Biochemist: Which surface of the target does the binder cover? The target is a fibronectin type-III domain of human receptor-type tyrosine-protein phosphatase beta, and the binder is a nanobody, numbered sequentially rather than by an antibody scheme.

Target: VPDKVQGVSVSNSARSDYLRVSWVHATGDFDHYEVTIKNKNNFIQTKSIPKSENECVFVQLVPGRLYSVTVTTKSGQYEANEQGNGRTIPEPVKDLTLRN

Starting nanobody: DVQLVESGGGLVQPGGSLRLSCAASGRSLSTYVSGWFRQAPGKAREFVVAILPTGSKHDAVSLEGRFTISRDNAKNTVYLQINSLRPEDTAVYYCASREQTSNTVVLIEESFAYWGQGTLVTVSS

Modelled complex:
Amino acid sequence: VPDKVQGVSVSNSARSDYLRVSWVHATGDFDHYEVTIKNKNNFIQTKSIPKSENECVFVQLVPGRLYSVTVTTKSGQYEANEQGNGRTIPEPVKDLTLRN
Amino acid sequence: DVQLVESGGGLVQPGGSLRLSCAASGRSLSTYVSGWFRQAPGKAREFVVAILPTGSKHDAVSLEGRFTISRDNAKNTVYLQINSLRPEDTAVYYCASREQTSNTVVLIEESFAYWGQGTLVTVSS
């Protein structure tokens, strides 16, 4: 079983549609990270991140929304994970034409 | 091309369990994101659970962990284990897949390229 990461940190960088996830590198042998973000509305997005990196960003998120974040260390069929949370900045309605 | 055929649906009592199978042909699912969706009468089709090529598993938060996916690469088959069945789980269950060619996967209906014809699960007393 690979080591899990430490220090999962989630920042909105004062943005309403953006979260940055960072962590301290896992120790030992492993293949890569998988970073998954979820919200209560069953939205799930996952990114495969090389072992040489310790951060990633998620964009085009819903303003003012709480996201749960999981950083998973993968080593073949084995895995370990650590969790965090982040909330995008709310913003007032600005334009009623179309924003998707 | 990948062809998906679901099986294992049927009538079950509340509190029971059921295992659905999704046999794939044409291509190995080892490099595919594979998952299950369901469509209850009068409702939109919704995400249930998925497994990535890496073996990582993700489930819809609203389903409270009652749904578990697994994959047997030797049989080129994906399974859905449904436990503690409730009447609201009554739906047609669809197997879906897409080859993972990007480091990012969004688990929504539009992300999947191949679909089975569905298998009906009915939960009633």

Structural biologist: It covers an exposed strand, target N42 to S48, and nearby E34, T36, K38 and K74. The nanobody's CDR3 runs along that strand, with N103, V105 and L107 pairing backbone to backbone with target S48, T46 and I44. CDR2 and some framework residues cover the rest. All structures and outcomes here come from computation, not measurement.

Biochemist: Take the starting design as the baseline, meaning the best so far. In the first trial, is T54G stronger or weaker?

Structural biologist: Much weaker, in the prediction. T54 in CDR2 rests against target E34 and hydrogen-bonds to it, and with glycine no reliable binding pose emerges. Losing that hydroxyl, or loosening the loop, may be more than this version of the interface tolerates.

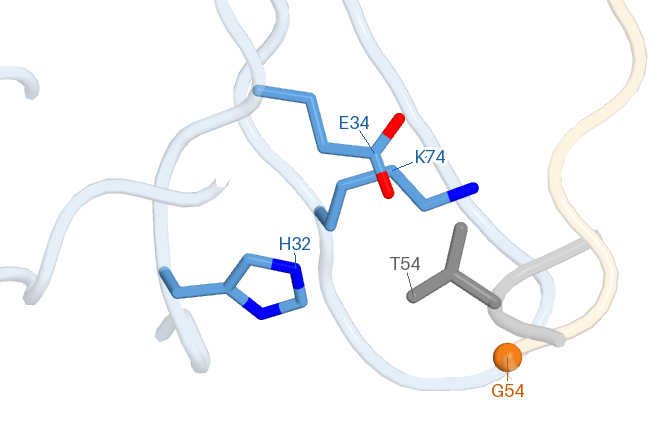
T54G near target H32, E34 and K74, with the old side chain gray, the new one orange and target residues blue. Throughout, dashed lines are the polar contacts of just the one model drawn; the text counts only contacts that most of the models share.

Biochemist: Does T54P+N103L improve the fit to the target?

Structural biologist: No, predicted binding worsens sharply, and the placement becomes uncertain. Proline cannot make threonine's hydrogen bond to target E34, and leucine lacks the amide with which N103 bonds to the backbone of target S48. Either could be responsible.

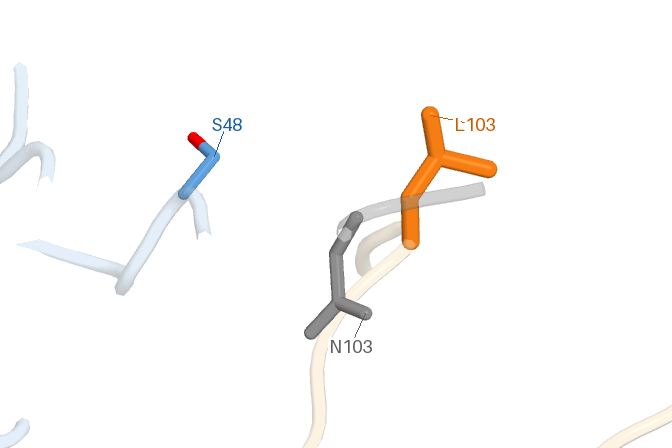
N103L beside target S48.

Biochemist: Would T54Y+N103S+V105W make the binder better?

Structural biologist: Probably not; it looks worse, and the modelled pose is unreliable. Bulky rings replace small side chains against target E34 and T46, while serine shortens the reach toward target S48. Crowding is plausible, but the mutations can't be separated.

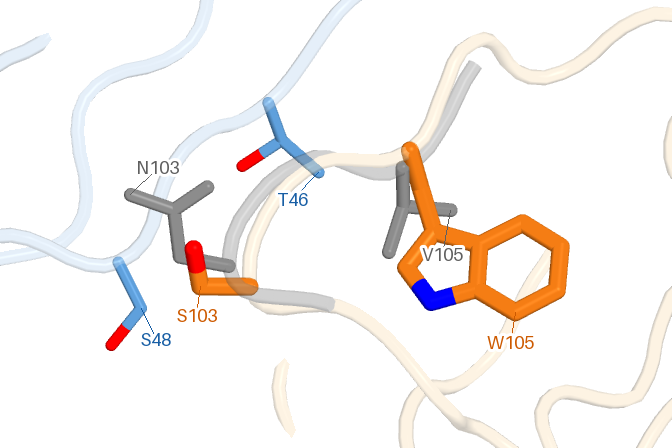
N103S and V105W with target T46 and S48.

Biochemist: What's the effect of T104V+L107T?

Structural biologist: Negative, strongly so in the model, with no dependable pose. T104 lies against target Q45 and K47 and hydrogen-bonds to the lysine, which valine's side chain cannot do. Threonine at 107 also offers less hydrophobic surface to target I44. Both could contribute.

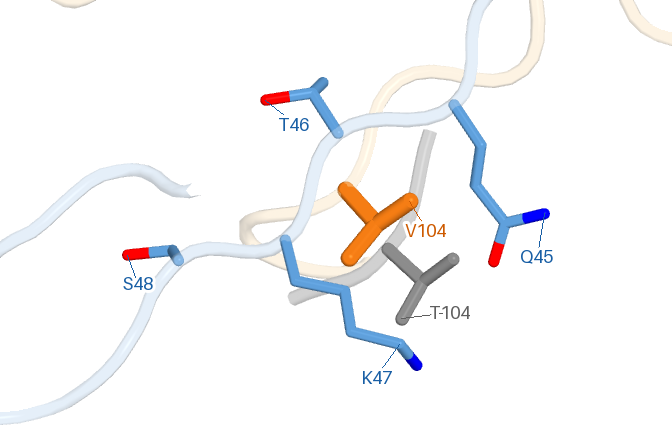
T104V laid onto the baseline's pose, with target Q45, T46, K47 and S48.

Biochemist: If I drop L52A from the panel, would I miss a better binder?

Structural biologist: No, predicted binding falls steeply. L52 in CDR2 only grazes target E34 and T46, so its contacts don't explain why the alanine variant has no convincing pose. Perhaps leucine supports the surrounding loops.

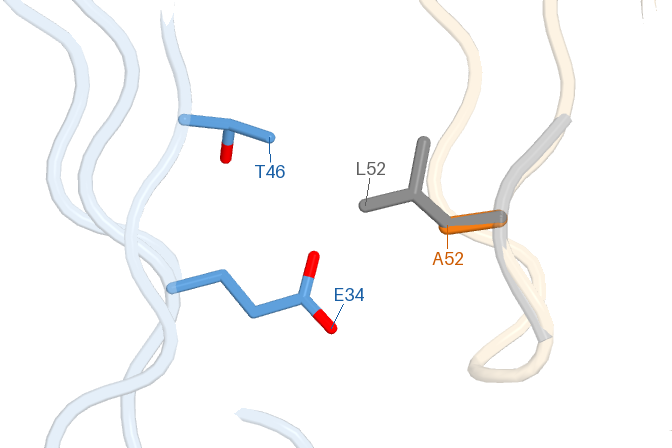
L52A laid onto the baseline's pose, near target E34 and T46.

Biochemist: Tell me plainly whether T104D+I108T helps or harms.

Structural biologist: It helps predicted binding and becomes the baseline. Aspartate turns the hydrogen bond with target K47 into a salt bridge, and hydrogen-bonds to target Q45 where threonine merely rested against it. The gain comes despite V61 losing its backbone bond to target N42 and V105 its packing against target T46. Position 108 has no steady contact either way, so charge pairing is the likelier explanation, though it isn't isolated.

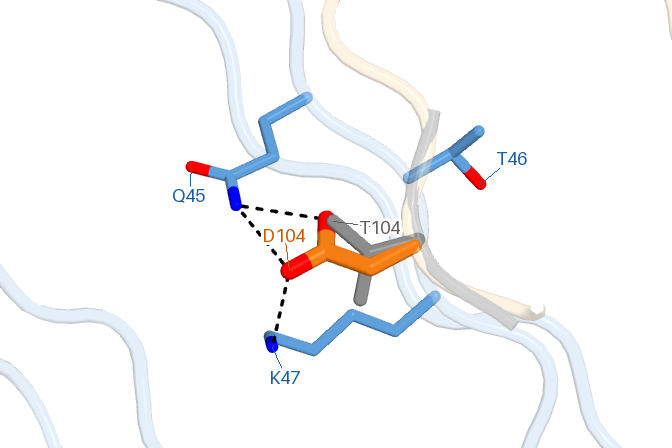
T104D with target Q45, T46 and K47.

Biochemist: Is S56A+D59E+D104T stronger or weaker than that?

Structural biologist: Far weaker in the model, which finds no trustworthy pose. Alanine removes the hydroxyl that bonds S56 to target E34 and K74. Glutamate lengthens the acid paired with target K38, and threonine gives up the salt bridge to target K47. The cost could be spread among them.

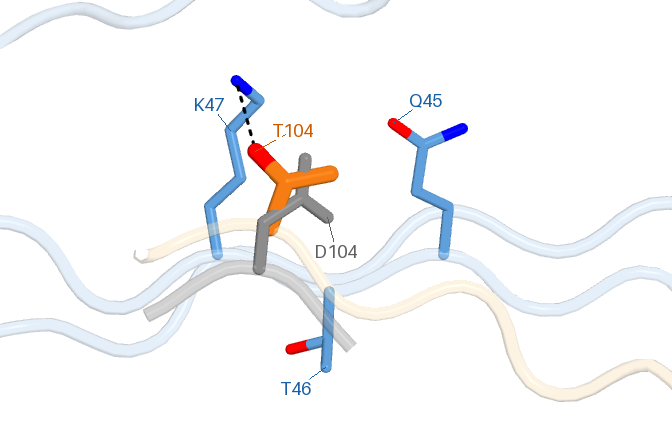
D104T with target Q45, T46 and K47.

Biochemist: Does T54G+D59W+V106I improve complementarity?

Structural biologist: Yes, predicted binding improves, and all three are carried forward. G54 loses the hydrogen bond to target E34. W59 gives up the salt bridge to target K38 but keeps a backbone bond to it. I106 touches target Q45, whereas valine also touched F43, and nanobody S62 loses a hydrogen bond to target N42. These losses don't explain a gain. Since T54G alone fares badly in the starting design, its effect apparently depends on the surrounding sequence.

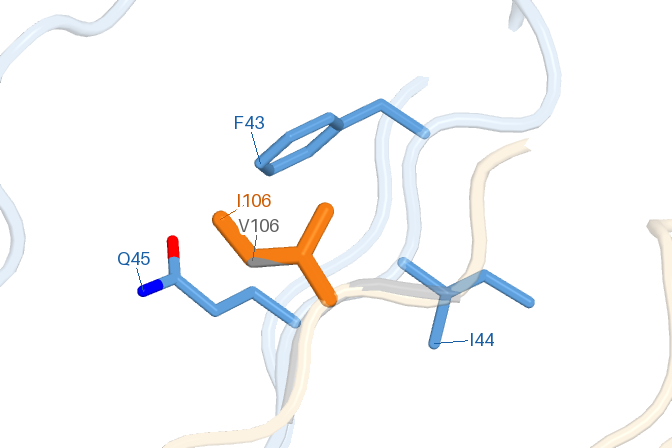
V106I beside target F43, I44 and Q45.

Biochemist: Would R98F make the binder better?

Structural biologist: Probably, yes. It improves the prediction and joins the baseline. Neither residue at this position, at the base of CDR3, steadily touches the target, so the contacts offer no explanation. Phenylalanine might help hold the loop in its binding shape.

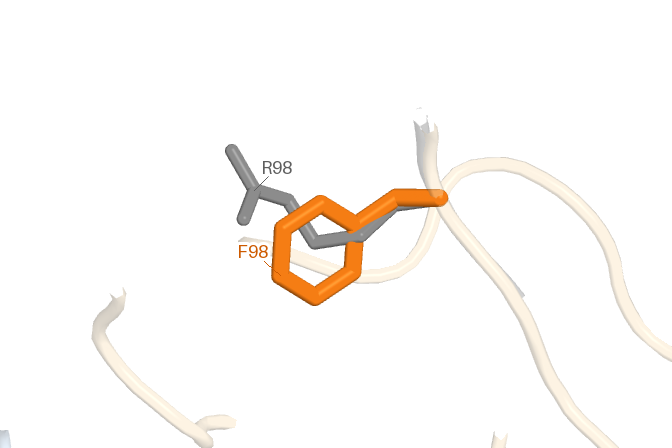
R98F, with no target residue close enough to draw.

Biochemist: And the effect of L52Y+H58F+L107K?

Structural biologist: Very negative in the prediction, leaving the pose unresolved. Tyrosine adds bulk near target E34 and T46. Phenylalanine removes the ring nitrogens of H58, which sits against target T36 and I44, and lysine brings a charge to where L107 meets I44. That last pairing looks chemically unfavorable, but it can't be singled out.

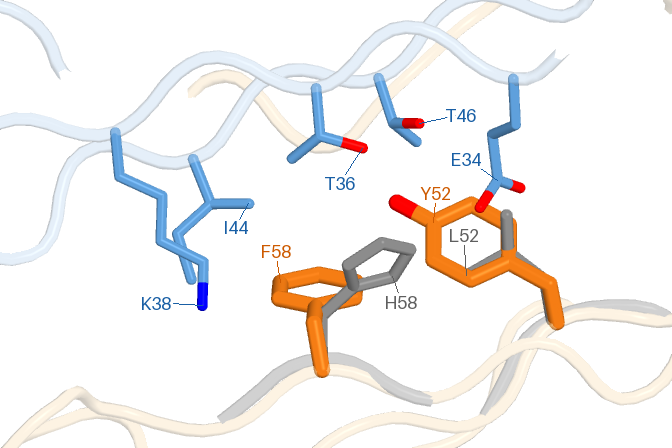
H58F and L52Y laid onto the baseline's pose, with target E34, T36, K38, I44 and T46.

Biochemist: Would leaving out V105N mean missing a better binder?

Structural biologist: No, it is expected to bind less well. In the current baseline, V105 again nestles against target T46 as well as pairing with its backbone. Asparagine keeps the pairing but loses the packing. It is also less suited to a strand than valine, which may matter here.

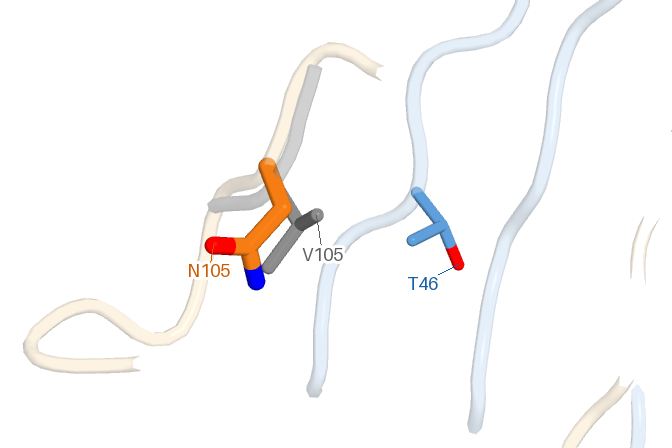
V105N beside target T46.

Biochemist: Does A113D help or harm?

Structural biologist: Neither, really. Predicted binding is about the same, so the baseline keeps alanine. This CDR3 position makes no lasting target contact with either residue, and the added charge seems to have nothing to pair with across the interface.

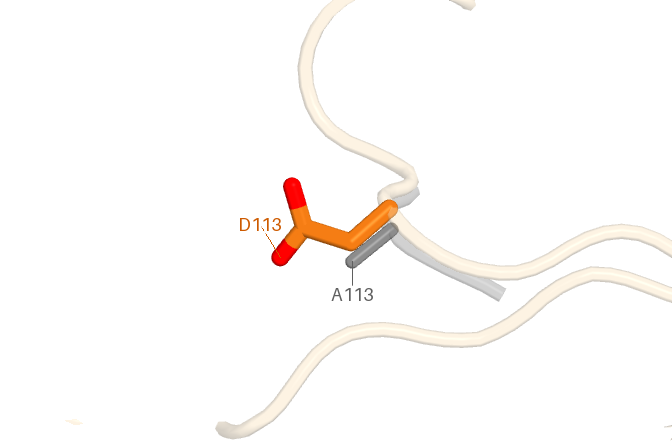
A113D, with no target residue within drawing range.

Biochemist: Stronger or weaker with I106L?

Structural biologist: Weaker, as modelled, even though leucine touches both target F43 and Q45 and isoleucine only Q45. Touching more isn't necessarily better. Isoleucine, like the original valine, branches at the beta carbon, which may favor the extended backbone this stretch adopts.

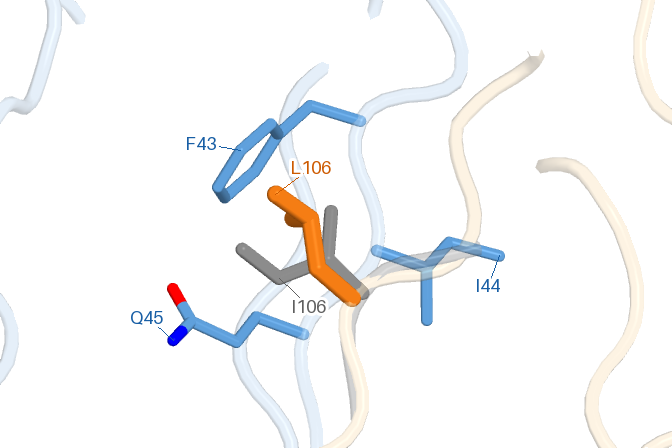
I106L beside target F43, I44 and Q45.

Biochemist: Does S56M give a better fit?

Structural biologist: No, computed binding worsens. Methionine lies against target E34, T72 and K74 but loses serine's hydrogen bonds to E34 and K74. Nonpolar contact seems a poor substitute beside those charged groups.

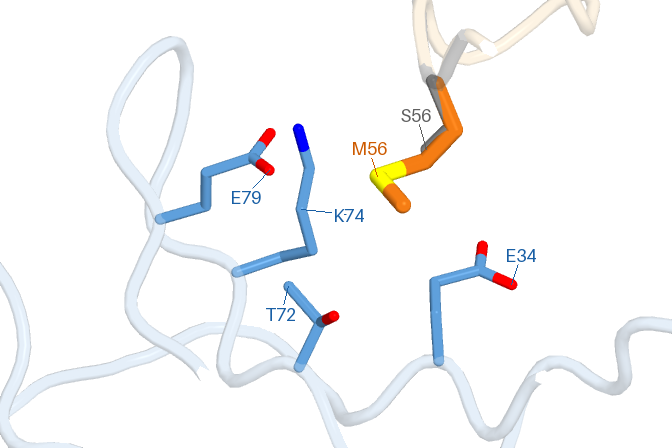
S56M with target E34, T72, K74 and E79.

Biochemist: Would W59I+D104E+V105H be an improvement?

Structural biologist: Probably not; it looks far worse, with no clear modelled pose. W59 bonds to target K38 through backbone, which isoleucine could in principle preserve. Glutamate keeps the charge facing target K47 but reaches farther, and histidine puts a polar ring against target T46. The cause can't be assigned.

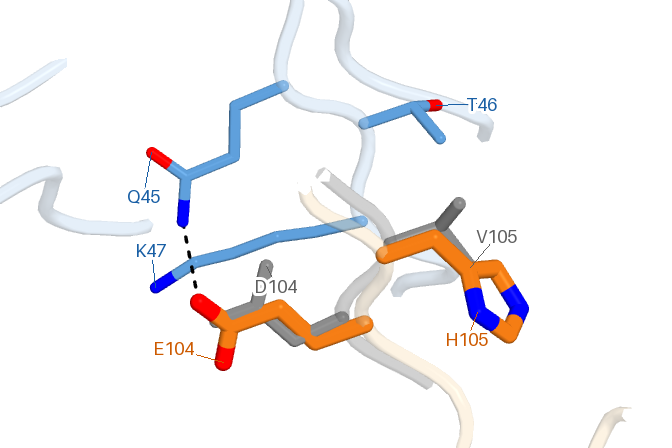
D104E and V105H with target Q45, T46 and K47.

Biochemist: What does V105Q do?

Structural biologist: Harm, according to the prediction. Glutamine retains both the backbone pairing and the packing with target T46, so the contacts don't account for the decline. Together with asparagine, it suggests that valine's compact, branched shape matters beyond simply touching T46.

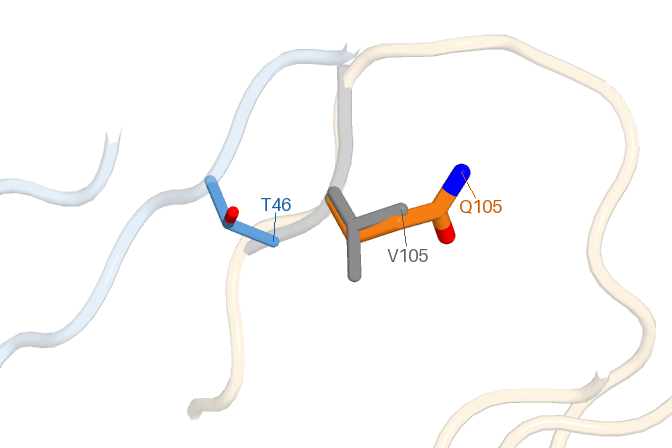
V105Q beside target T46.

Biochemist: Would I miss a better binder by skipping D104E+V105S+L107Y?

Structural biologist: No, predicted binding drops heavily and no credible pose remains. The acid facing target Q45 and K47 grows longer, the side chain against target T46 shrinks, and a large ring replaces leucine at target I44. Together they may disturb the strand pairing.

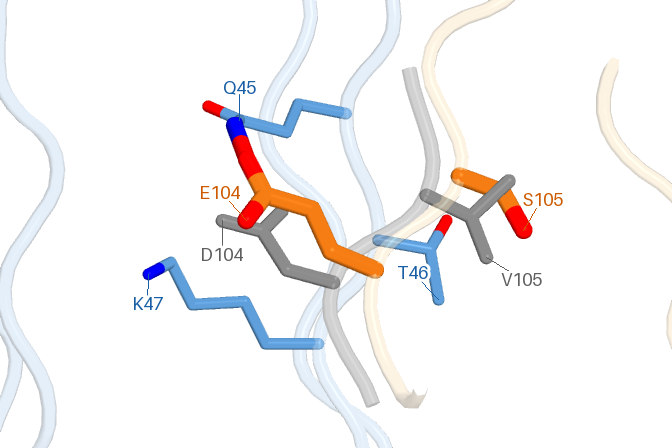
D104E and V105S with target Q45, T46 and K47.

Biochemist: Does V105S on its own help or harm?

Structural biologist: It harms predicted binding, though less than the triple mutation. Serine keeps the backbone pairing with target T46 but loses the packing, and new contact between D104 and target Q45 doesn't compensate. The larger drop in the previous trial therefore seems to involve D104E, L107Y or both.

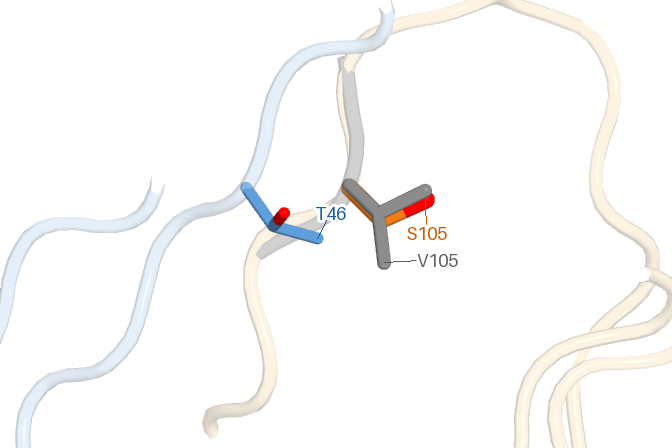
V105S beside target T46.

Biochemist: Is S56Y stronger or weaker?

Structural biologist: Much weaker in the prediction, without a settled pose. Tyrosine has a hydroxyl, but carries it far beyond where serine's meets target E34 and K74. Taken with methionine, this suggests the site needs a side chain that is small as well as polar.

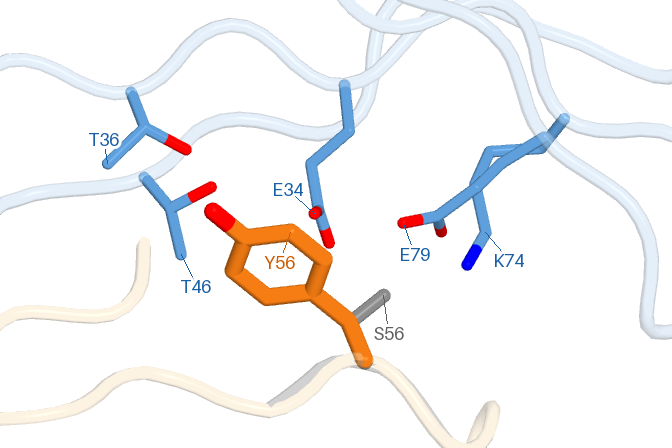
S56Y laid onto the baseline's pose, with target E34, T36, T46, K74 and E79.

Biochemist: Which design comes out best overall?

Structural biologist: The one carrying T54G+D59W+R98F+T104D+V106I+I108T. It is predicted to bind far better than the starting design, and its modelled interface is confident.

Final nanobody: DVQLVESGGGLVQPGGSLRLSCAASGRSLSTYVSGWFRQAPGKAREFVVAILPGGSKHWAVSLEGRFTISRDNAKNTVYLQINSLRPEDTAVYYCASFEQTSNDVILTEESFAYWGQGTLVTVSS

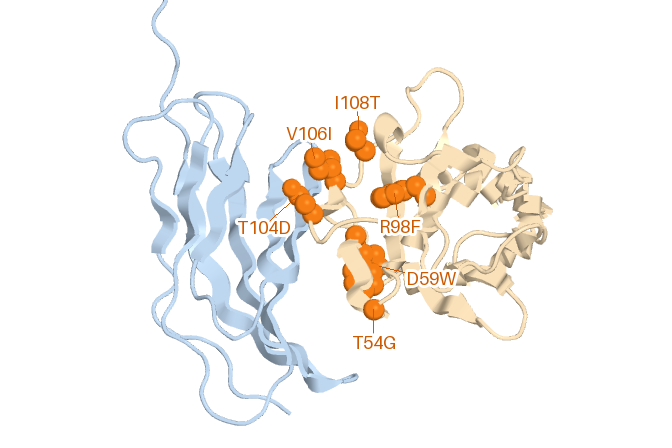
The final complex, with the target pale blue, the binder pale orange and side chains that differ from the start as orange spheres.

Biochemist: So what does this target want from a binder?

Structural biologist: The predictions favor a CDR3 that pairs as a strand with target I44, T46 and S48. On the nanobody, that goes with asparagine at 103, bonding to the backbone of target S48, and aspartate at 104, engaging target Q45 and K47. They prefer beta-branched hydrophobic residues next, valine at 105 and isoleucine at 106. Leucine at 107 joins nanobody F47 and H58 around target I44, though its replacements appear only in combinations.

In CDR2, they favor a small hydrogen-bonding serine at 56 for target E34 and K74. Nanobody W59 and V61 add backbone bonds to target K38 and N42, and a salt bridge to K38 appears dispensable. Leucine at 52 and phenylalanine at 98 are favored despite little or no target contact.

The changes to avoid, on these predictions, are bulk at 56, polar replacements at 105, leucine at 106 and trimming 52 to alanine. Glycine at 54 is supported only together with the mutations that accompany it.